Engineer: The target is a DNA-binding protein from Pseudomonadota.

Target sequence: MKTVLFEVASLEKVMERTKAALRAGKPDKYAHVSFDSAAHMARIMTPLRWGIVEAMTGAGPLGVRELARRLGRDVSAVHADCAALVTSGVIDRTPEGKYLFPFDHVKVQFDLHARAA

Starting nanobody, numbered sequentially: QVQLVESGGGLVQAGGSLRLSCAASGSISNAYVKGWYRQAPGKERELVAAILSDGSTIYADSVKGRFTISRDNAKNTVYLQMNSLKPEDTAVYYCNFKILDPFTGLKRTIDYWGKGTPVTVSS

Modelled complex:
């Protein structure tokens, strides 16, 4: 089972976490997709795009027409959302022109912290 | 698709040496960590050594002074020189590349693993 964690973290925090995990000597439990903020995640991950990611989770590569059929959505609209998800880095496009989300499980976890005074 | 191919494992007597190699195939240019893990029977996989993109290294305490990690960035290859081998070094050794894709608006991290190369150190 291949799990990805959607989270909120700066690049600096991602690199610090990586070094700490290496010093702890254990392999990473999850792949990570790190957004800059909760607002950033909300801009990329619209309700319709969550539907796409849900349908793609564990499904292997899918063509846009098959994905649209599974979702009951217009093919052109699904293509536009998938292109945006590829541009942002959430999903991949294969050399054969299919879309791929290479994970079987998605966790979403982050904290909001008070701003410094 | 990225494939990692290990070589250099085998059977060796205690006190001997082995050199492991791991080459990445495919279009992989942005590994920010390359490393070696090992897993002995009945144990969890553990880090042996890692080399980061800035050239810094991290070693497990159990191998410090005996093992040396190195890389050839032009060949997309990482090496592990294992000297003064002990029976407790017996394990399957796994190559690991950590990829960070800097070309997107997200910080997506993915681990790639080799299939492993067995190392047996006899007394």
């Amino acid at each position: 089972m291949k799990t990805v964690l959607f989270e909120v973290a700066s690049l600096e925090k991602v690199m610090e976490r990586t070094k700490a995990a290496l010093r702890a000597g254990k392999p990473d439990k999850y792949a990570h997709v790190s957004f800059d903020s909760a607002a950033h995640m909300a801009r990329i991950m619209t309700p319709l795009r969550w539907g796409i990611v849900e349908a793609m989770t564990g499904a292997g590569p899918l063509g846009v027409r098959e994905l649209a059929r599974r979702l009951g959505r217009d093919v052109s609209a699904v293509h536009a959302d998938c292109a945006a998800l590829v541009t942002s880095g959430v999903i991949d496009r294969t050399p054969e022109g299919k879309y791929l989300f290479p994970f079987d499980h998605v966790k979403v976890q982050f904290d909001l912290h008070a701003r410094a005074a | 698709q990225v494939q990692l191919v290990e070589s250099g494992g085998g059977l060796v007597q205690a006190g001997g040496s082995l050199r492991l190699s791991c080459a990445a195939s495919g279009s992989i240019s942005n590994a920010y960590v390359k490393g070696w893990y090992r897993q002995a029977p009945g144990k969890e996989r553990e880090l042996v050594a890692a080399i980061l993109s800035d050239g810094s290294t991290i070693y497990a305490d159990s191998v410090k002074g005996r093992f040396t990690i190195s890389r050839d960035n032009a060949k997309n290859t990482v090496y592990l020189q294992m000297n003064s081998l002990k029976p407790e070094d017996t394990a399957v050794y796994y190559c690991n590349f950590k990829i960070l894709d800097p070309f997107t608006g997200l910080k997506r991290t993915i681990d790639y693993w080799g299939k492993g190369t067995p190392v047996t150190v006899s007394s």

Analyst: All structures and binding effects here are computed, not measured.

Engineer: What do G105S and R108Y do together in the nanobody's CDR3?

Analyst: They are predicted to weaken binding. Arg108 forms a salt bridge with target Asp92 and a hydrogen bond to the target's Gly89 backbone. Tyrosine trades these for packing on target His32, Val33 and Gly89, while position 105 stays marginal. The lost charge pair is a plausible cause, though neither mutation is isolated.

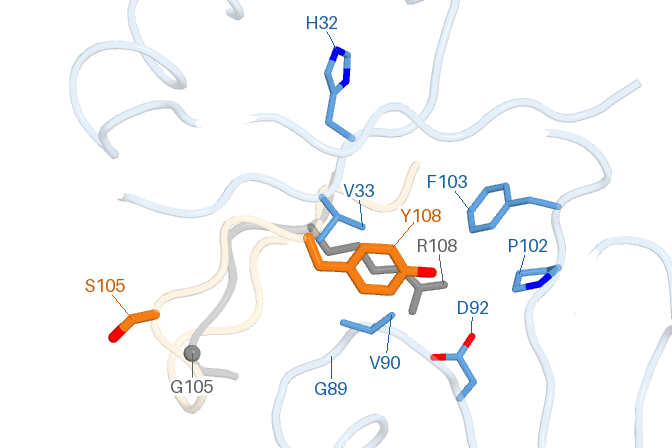
R108Y and G105S near target His32, Val33, Gly89 and Asp92, with old side chains gray, new ones orange and target residues blue. These views use one predicted model apiece and draw its polar contacts as dashes; the description keeps to bonds found in a majority of the models.

Engineer: What about L100R, also in CDR3?

Analyst: Predicted affinity is lower. Leucine grazes target Leu11 and Met15, and arginine grazes Leu11 and Val14. I infer that this nonpolar helix face offers a charge little in return.

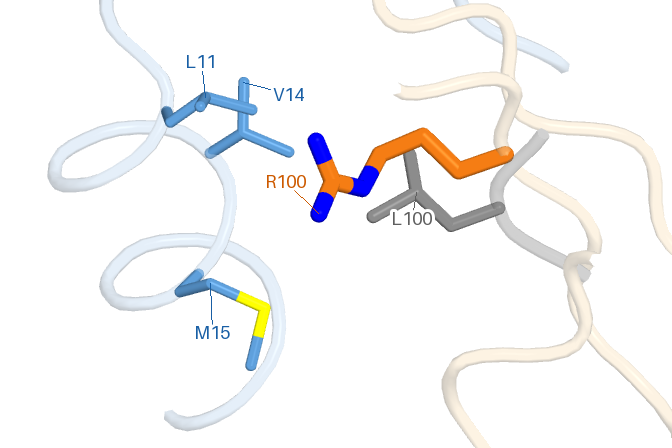
L100R beside target Leu11, Val14 and Met15.

Engineer: And R108H?

Analyst: It is predicted to be very damaging. The candidate has no reliable pose, so its contacts are unknown. Histidine is shorter than arginine and mostly neutral, probably a poor partner for target Asp92.

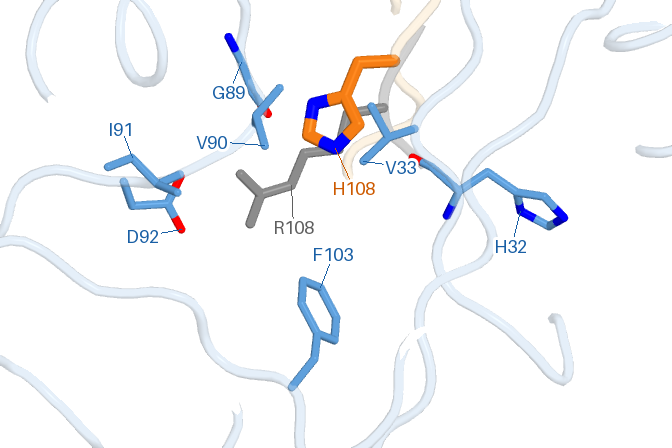
R108H with target Val33, Gly89 and Asp92.

Engineer: How does R108G fare?

Analyst: Predicted binding is far weaker, again without a dependable pose. Glycine has no side chain to replace arginine's polar bonds or its packing on target Val33.

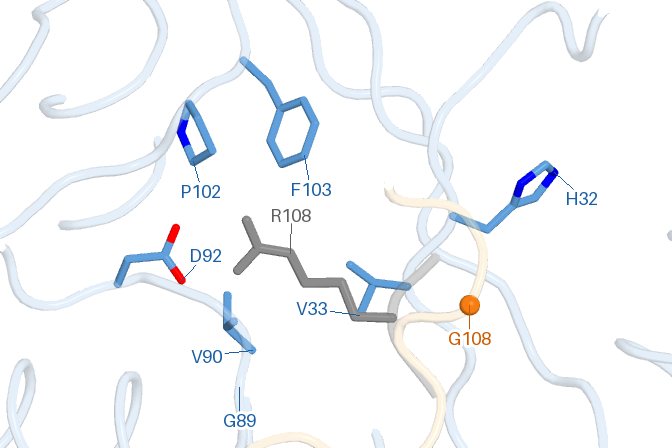
R108G laid onto the parent's pose, near target Val33, Gly89 and Asp92.

Engineer: What does L100G do?

Analyst: It is predicted to weaken binding. Leucine's light touch on target Leu11 and Met15 disappears, and binder Tyr32 and Thr104 lose packing too. Leucine may help support the surrounding loops.

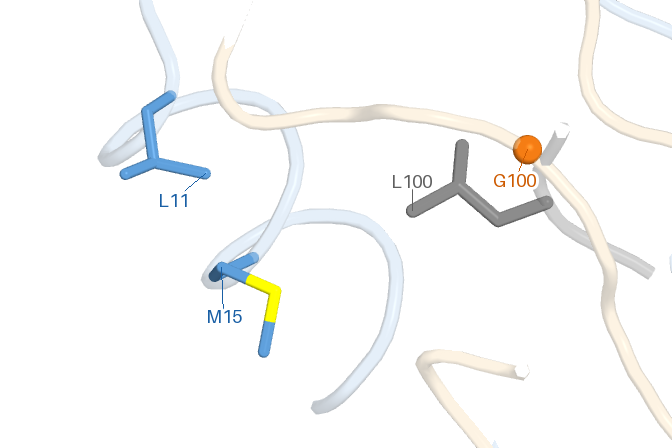
L100G near target Leu11 and Met15.

Engineer: Suppose L52Q in CDR2 comes with R108L.

Analyst: That candidate has lower predicted affinity. Gln52 keeps leucine's contact with target Lys19 and adds Leu22. Leu108 still packs on target Val33 and gains a backbone hydrogen bond with Ser34, but gives up the bonds to Asp92 and Gly89. That loss may matter, though glutamine could share the blame.

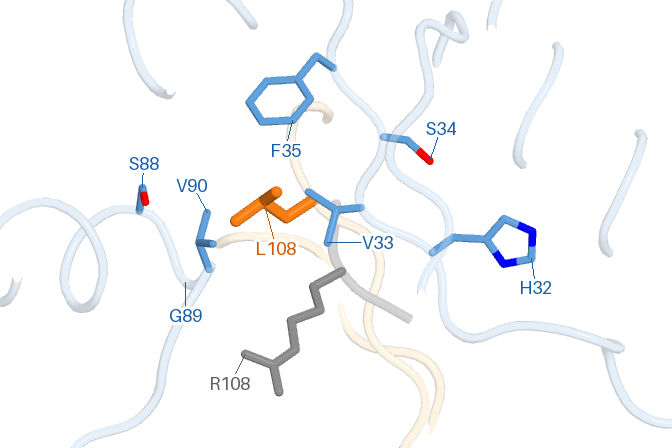
R108L among target Val33, Ser34 and Gly89.

Engineer: And L52F with T104P in CDR3?

Analyst: The pair is predicted to strengthen binding and becomes the parent. Phe52 spreads from target Lys19 onto Thr18 and Leu22. Pro104 only brushes target His40, Thr87 and Ser88, whereas threonine packs on Ser88 and Gly89. Broader helix coverage or a proline-stiffened loop could help, but this candidate cannot separate them.

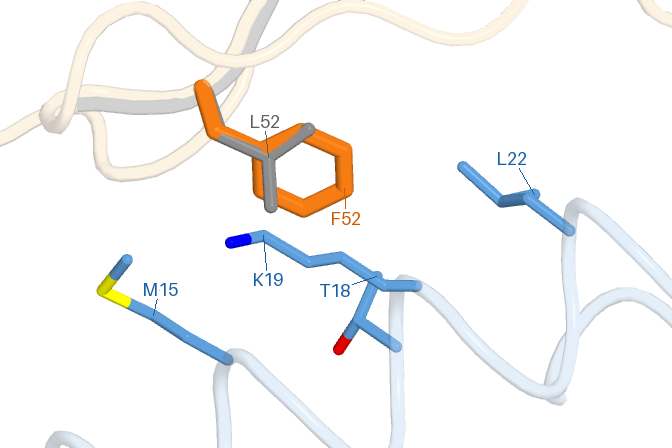
L52F against target Thr18, Lys19 and Leu22, with the old binder laid onto the new pose.

Engineer: What happens with L106F in CDR3?

Analyst: Predicted affinity is much lower. Phenylalanine keeps leucine's packing on target Val33 and Phe35 and adds Ser88 and Gly89. However, binder Lys107 loses hydrogen bonds to the target backbone at Ala9 and Ser34. The larger ring may displace its neighbors.

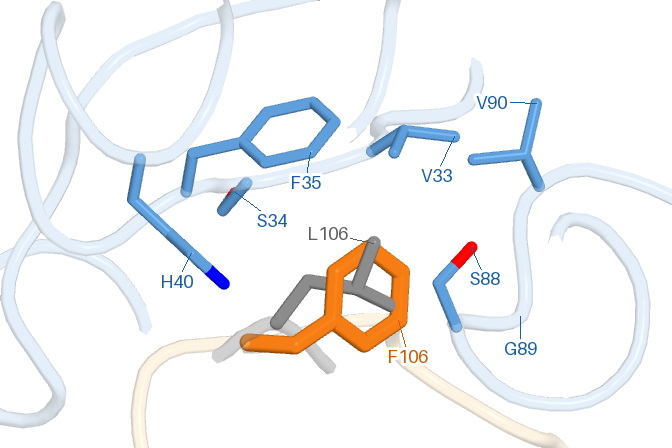
L106F among target Val33, Phe35, Ser88 and Gly89.

Engineer: How about G105A?

Analyst: It is predicted to be highly damaging. Alanine retains glycine's backbone hydrogen bond with target Asp36, and adds packing and a hydrogen bond to His40. These contacts do not explain the drop.

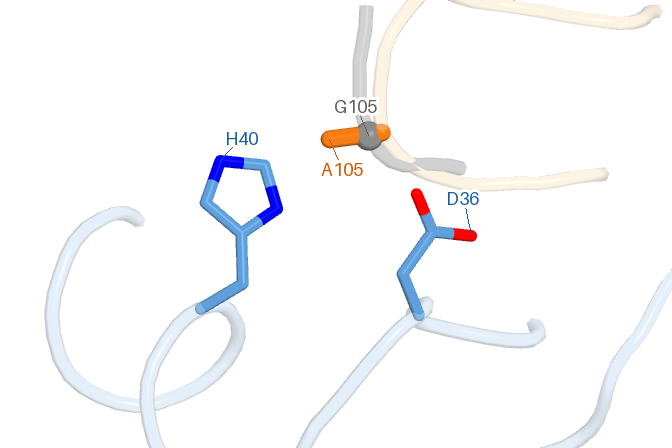
G105A beside target Asp36 and His40.

Engineer: What does R108S do on this parent?

Analyst: It is predicted to weaken binding sharply. Serine barely reaches target Val33 and Ser34, and arginine's bonds to Asp92 and Gly89 vanish. Binder Phe103 and Gly105 lose contacts as well, suggesting that the long, charged side chain anchors the loop.

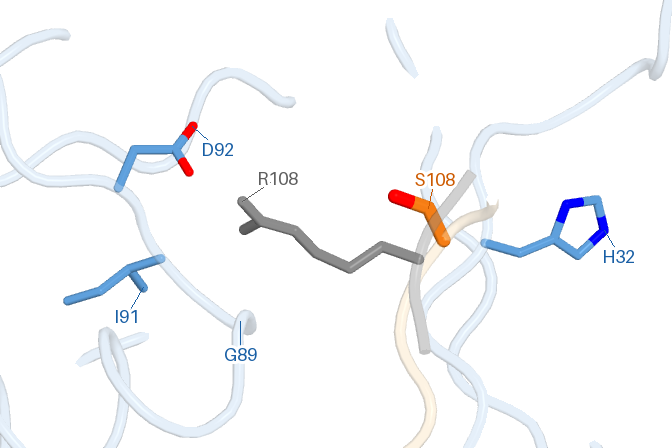
R108S near target Gly89 and Asp92.

Engineer: And next door, K107V?

Analyst: This mutation is predicted to be advantageous, and it is carried forward. Valine gives up lysine's salt bridge with target Asp36 and its side-chain hydrogen bonds to Ala9 and Ser34. It keeps the packing on Leu11 and the backbone pairing with Ser34, while binder Lys98 regains a salt bridge with target Asp28. Valine favors extended backbones, so it plausibly suits a segment running along a target strand.

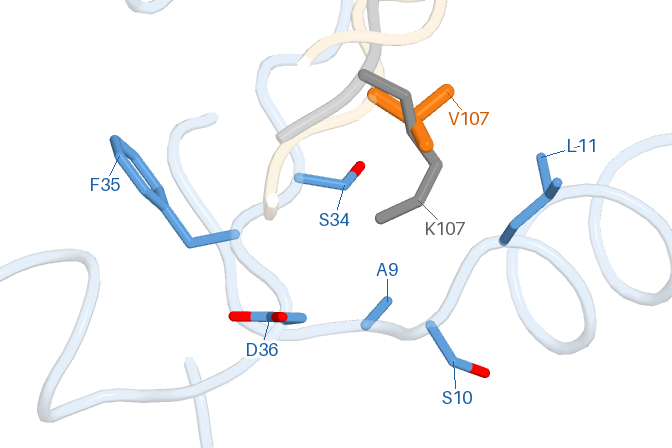
K107V near target Ala9, Leu11, Ser34 and Asp36.

Engineer: What about K98A with F103L, both in CDR3?

Analyst: Together they give far lower predicted affinity. Ala98 loses lysine's salt bridge with target Asp28 and its packing on Thr18. Leu103 only skims target Ser88 and Gly89, where phenylalanine lies against them. Framework Leu47 also loses its hold on target Gly25. Either shortened side chain could be responsible.

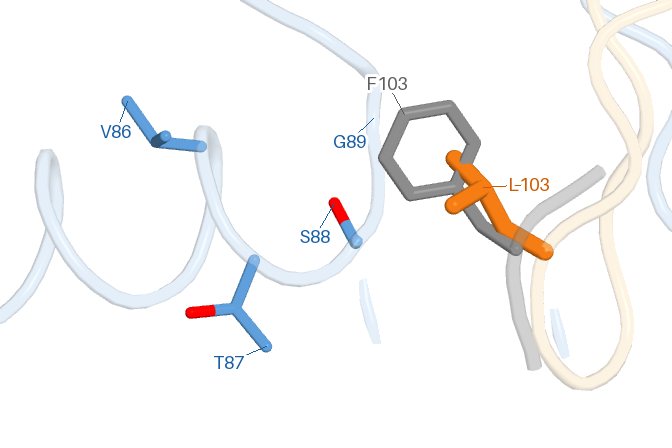
F103L beside target Ser88 and Gly89.

Engineer: How does Y32N fare in CDR1?

Analyst: It is predicted to be tolerated, with no real change, so the parent stays. Tyrosine packs on target Met15 and Thr18, while asparagine makes no lasting contact. That packing apparently contributes little.

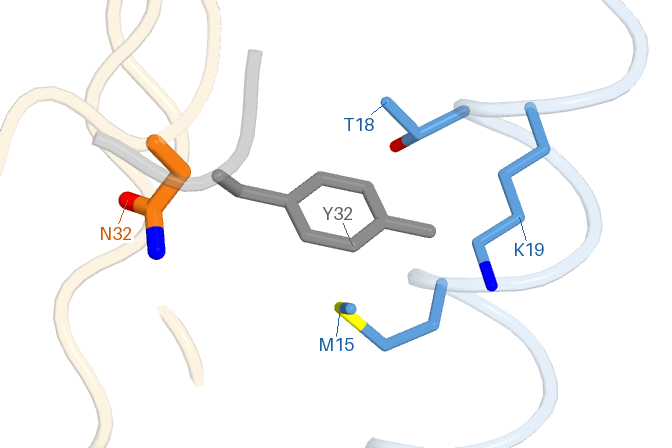
Y32N near target Met15 and Thr18.

Engineer: And F52L, restoring the original residue?

Analyst: Predicted affinity is higher, making this the new parent. Both side chains pack on target Lys19 and Leu22, so the contacts do not account for the gain. It hints that proline drove the earlier paired improvement, though position 107 now differs too.

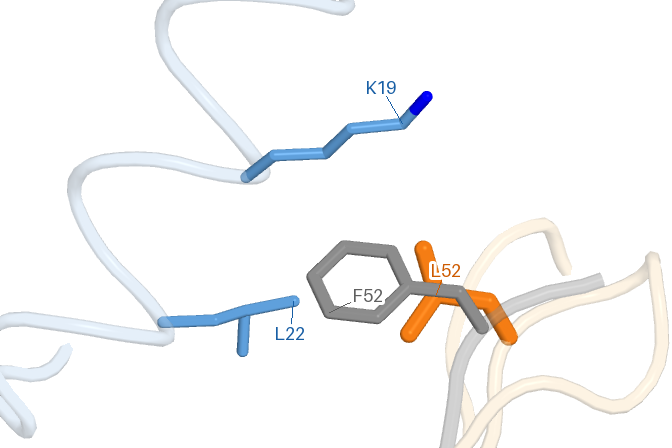
F52L against target Lys19 and Leu22.

Engineer: What do Y32L and G105M do?

Analyst: Predicted binding is about the same, and neither is kept. Leu32 preserves tyrosine's packing on target Met15 and Thr18. Met105 keeps the backbone bond with target Asp36 and reaches His40, Arg43 and Ile44. That extra packing might offset a cost of replacing glycine. In any case, size alone cannot explain the alanine result.

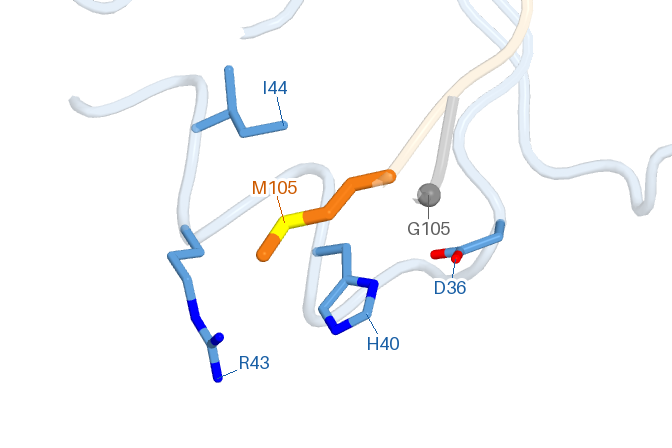
G105M with target Asp36, His40, Arg43 and Ile44.

Engineer: And G105T with L106K?

Analyst: This pair is predicted to be severely damaging. Thr105 packs on target His40 but loses the backbone bond with Asp36. Lys106 still lies on target Val33 and Phe35, adding Gly89, Val90 and a hydrogen bond to the Ser88 backbone. A charge in that largely nonpolar site may be costly, as may the lost backbone pairing.

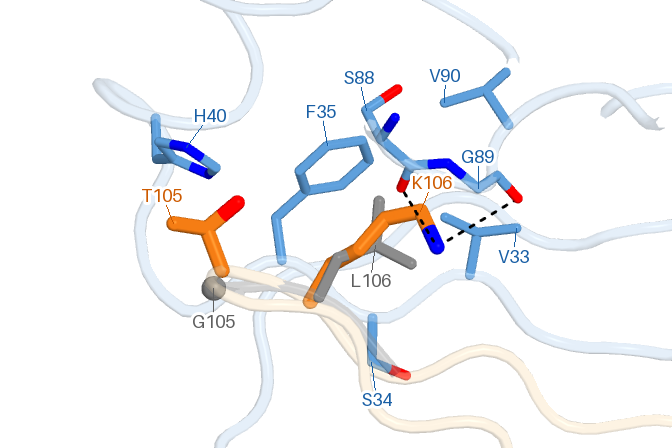
L106K and G105T near target Val33, Phe35, His40 and Ser88.

Engineer: How does L52I compare?

Analyst: It is predicted to be neutral, leaving the parent in place. Isoleucine packs on target Lys19 and Leu22 just as leucine does, as one might expect of an equally sized nonpolar side chain.

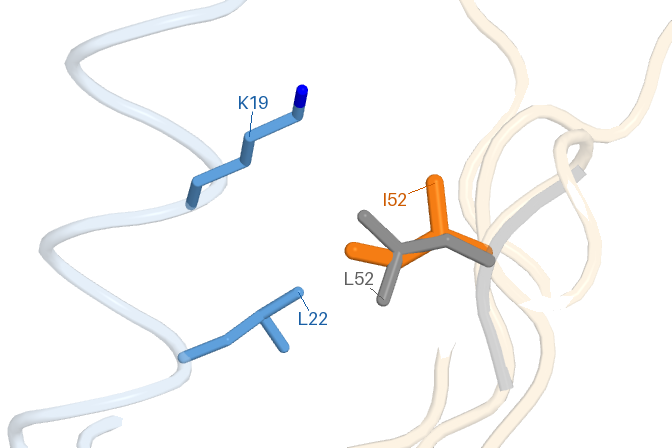
L52I against target Lys19 and Leu22.

Engineer: What about K98V with L106F?

Analyst: They are predicted to weaken binding greatly. Val98 cannot form lysine's salt bridge with target Asp28 and hardly reaches Thr18. Phe106 again extends beyond target Val33 and Phe35 to Ser88 and Gly89, and binder Val107 loses contact with target Val14. L106F alone is very damaging in the earlier prediction, so valine's share is uncertain.

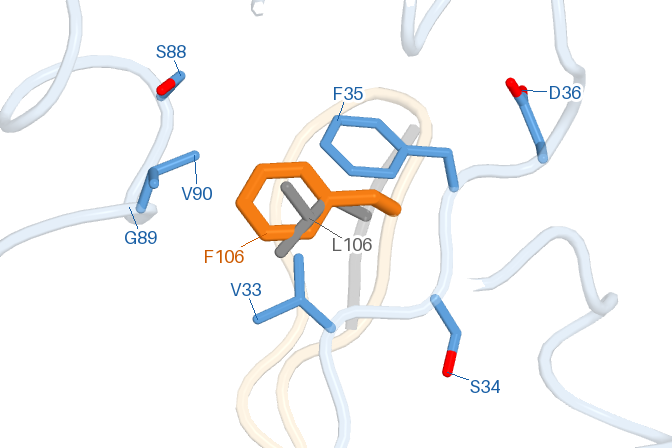
L106F among target Val33, Phe35, Ser88 and Gly89.

Engineer: Which design comes out best overall?

Analyst: The current parent, which differs from the start by T104P and K107V. Its predicted affinity is much higher, and its modelled interface is confident.

Final sequence: QVQLVESGGGLVQAGGSLRLSCAASGSISNAYVKGWYRQAPGKERELVAAILSDGSTIYADSVKGRFTISRDNAKNTVYLQMNSLKPEDTAVYYCNFKILDPFPGLVRTIDYWGKGTPVTVSS

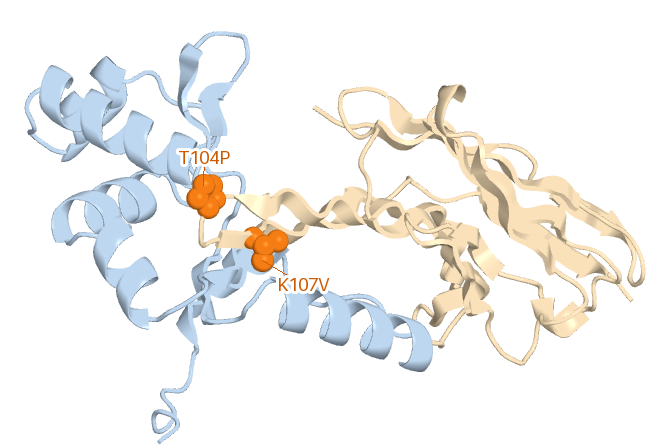
The final complex, with the target pale blue, the binder pale orange and the side chains changed from the start as orange spheres.

Engineer: What does this target want from a binder?

Analyst: The predictions favor a CDR3 running along the target's strand, with binder Gly105, Val107 and Thr109 pairing backbone to backbone with target Asp36, Ser34 and His32. Arginine at 108 has the strongest support, with its length and charge reaching target Asp92. Leucine suits 106, against target Val33 and Phe35, and valine is preferred to lysine at 107, against Leu11 and Val14. Binder Lys98, Phe103 and Pro104 look worth keeping, though their evidence comes from paired mutations.

On the target's helix, the predictions favor leucine at binder position 100 and leucine or isoleucine at 52, while 32 is permissive. Framework Tyr37, Leu47 and Trp113 meet the target around Leu22, Gly25 and Pro27, but are never varied.

They argue against replacing Arg108, against phenylalanine and possibly lysine at 106, against alanine at 105, and against arginine or glycine at 100. Added contacts alone are no guarantee of stronger predicted binding.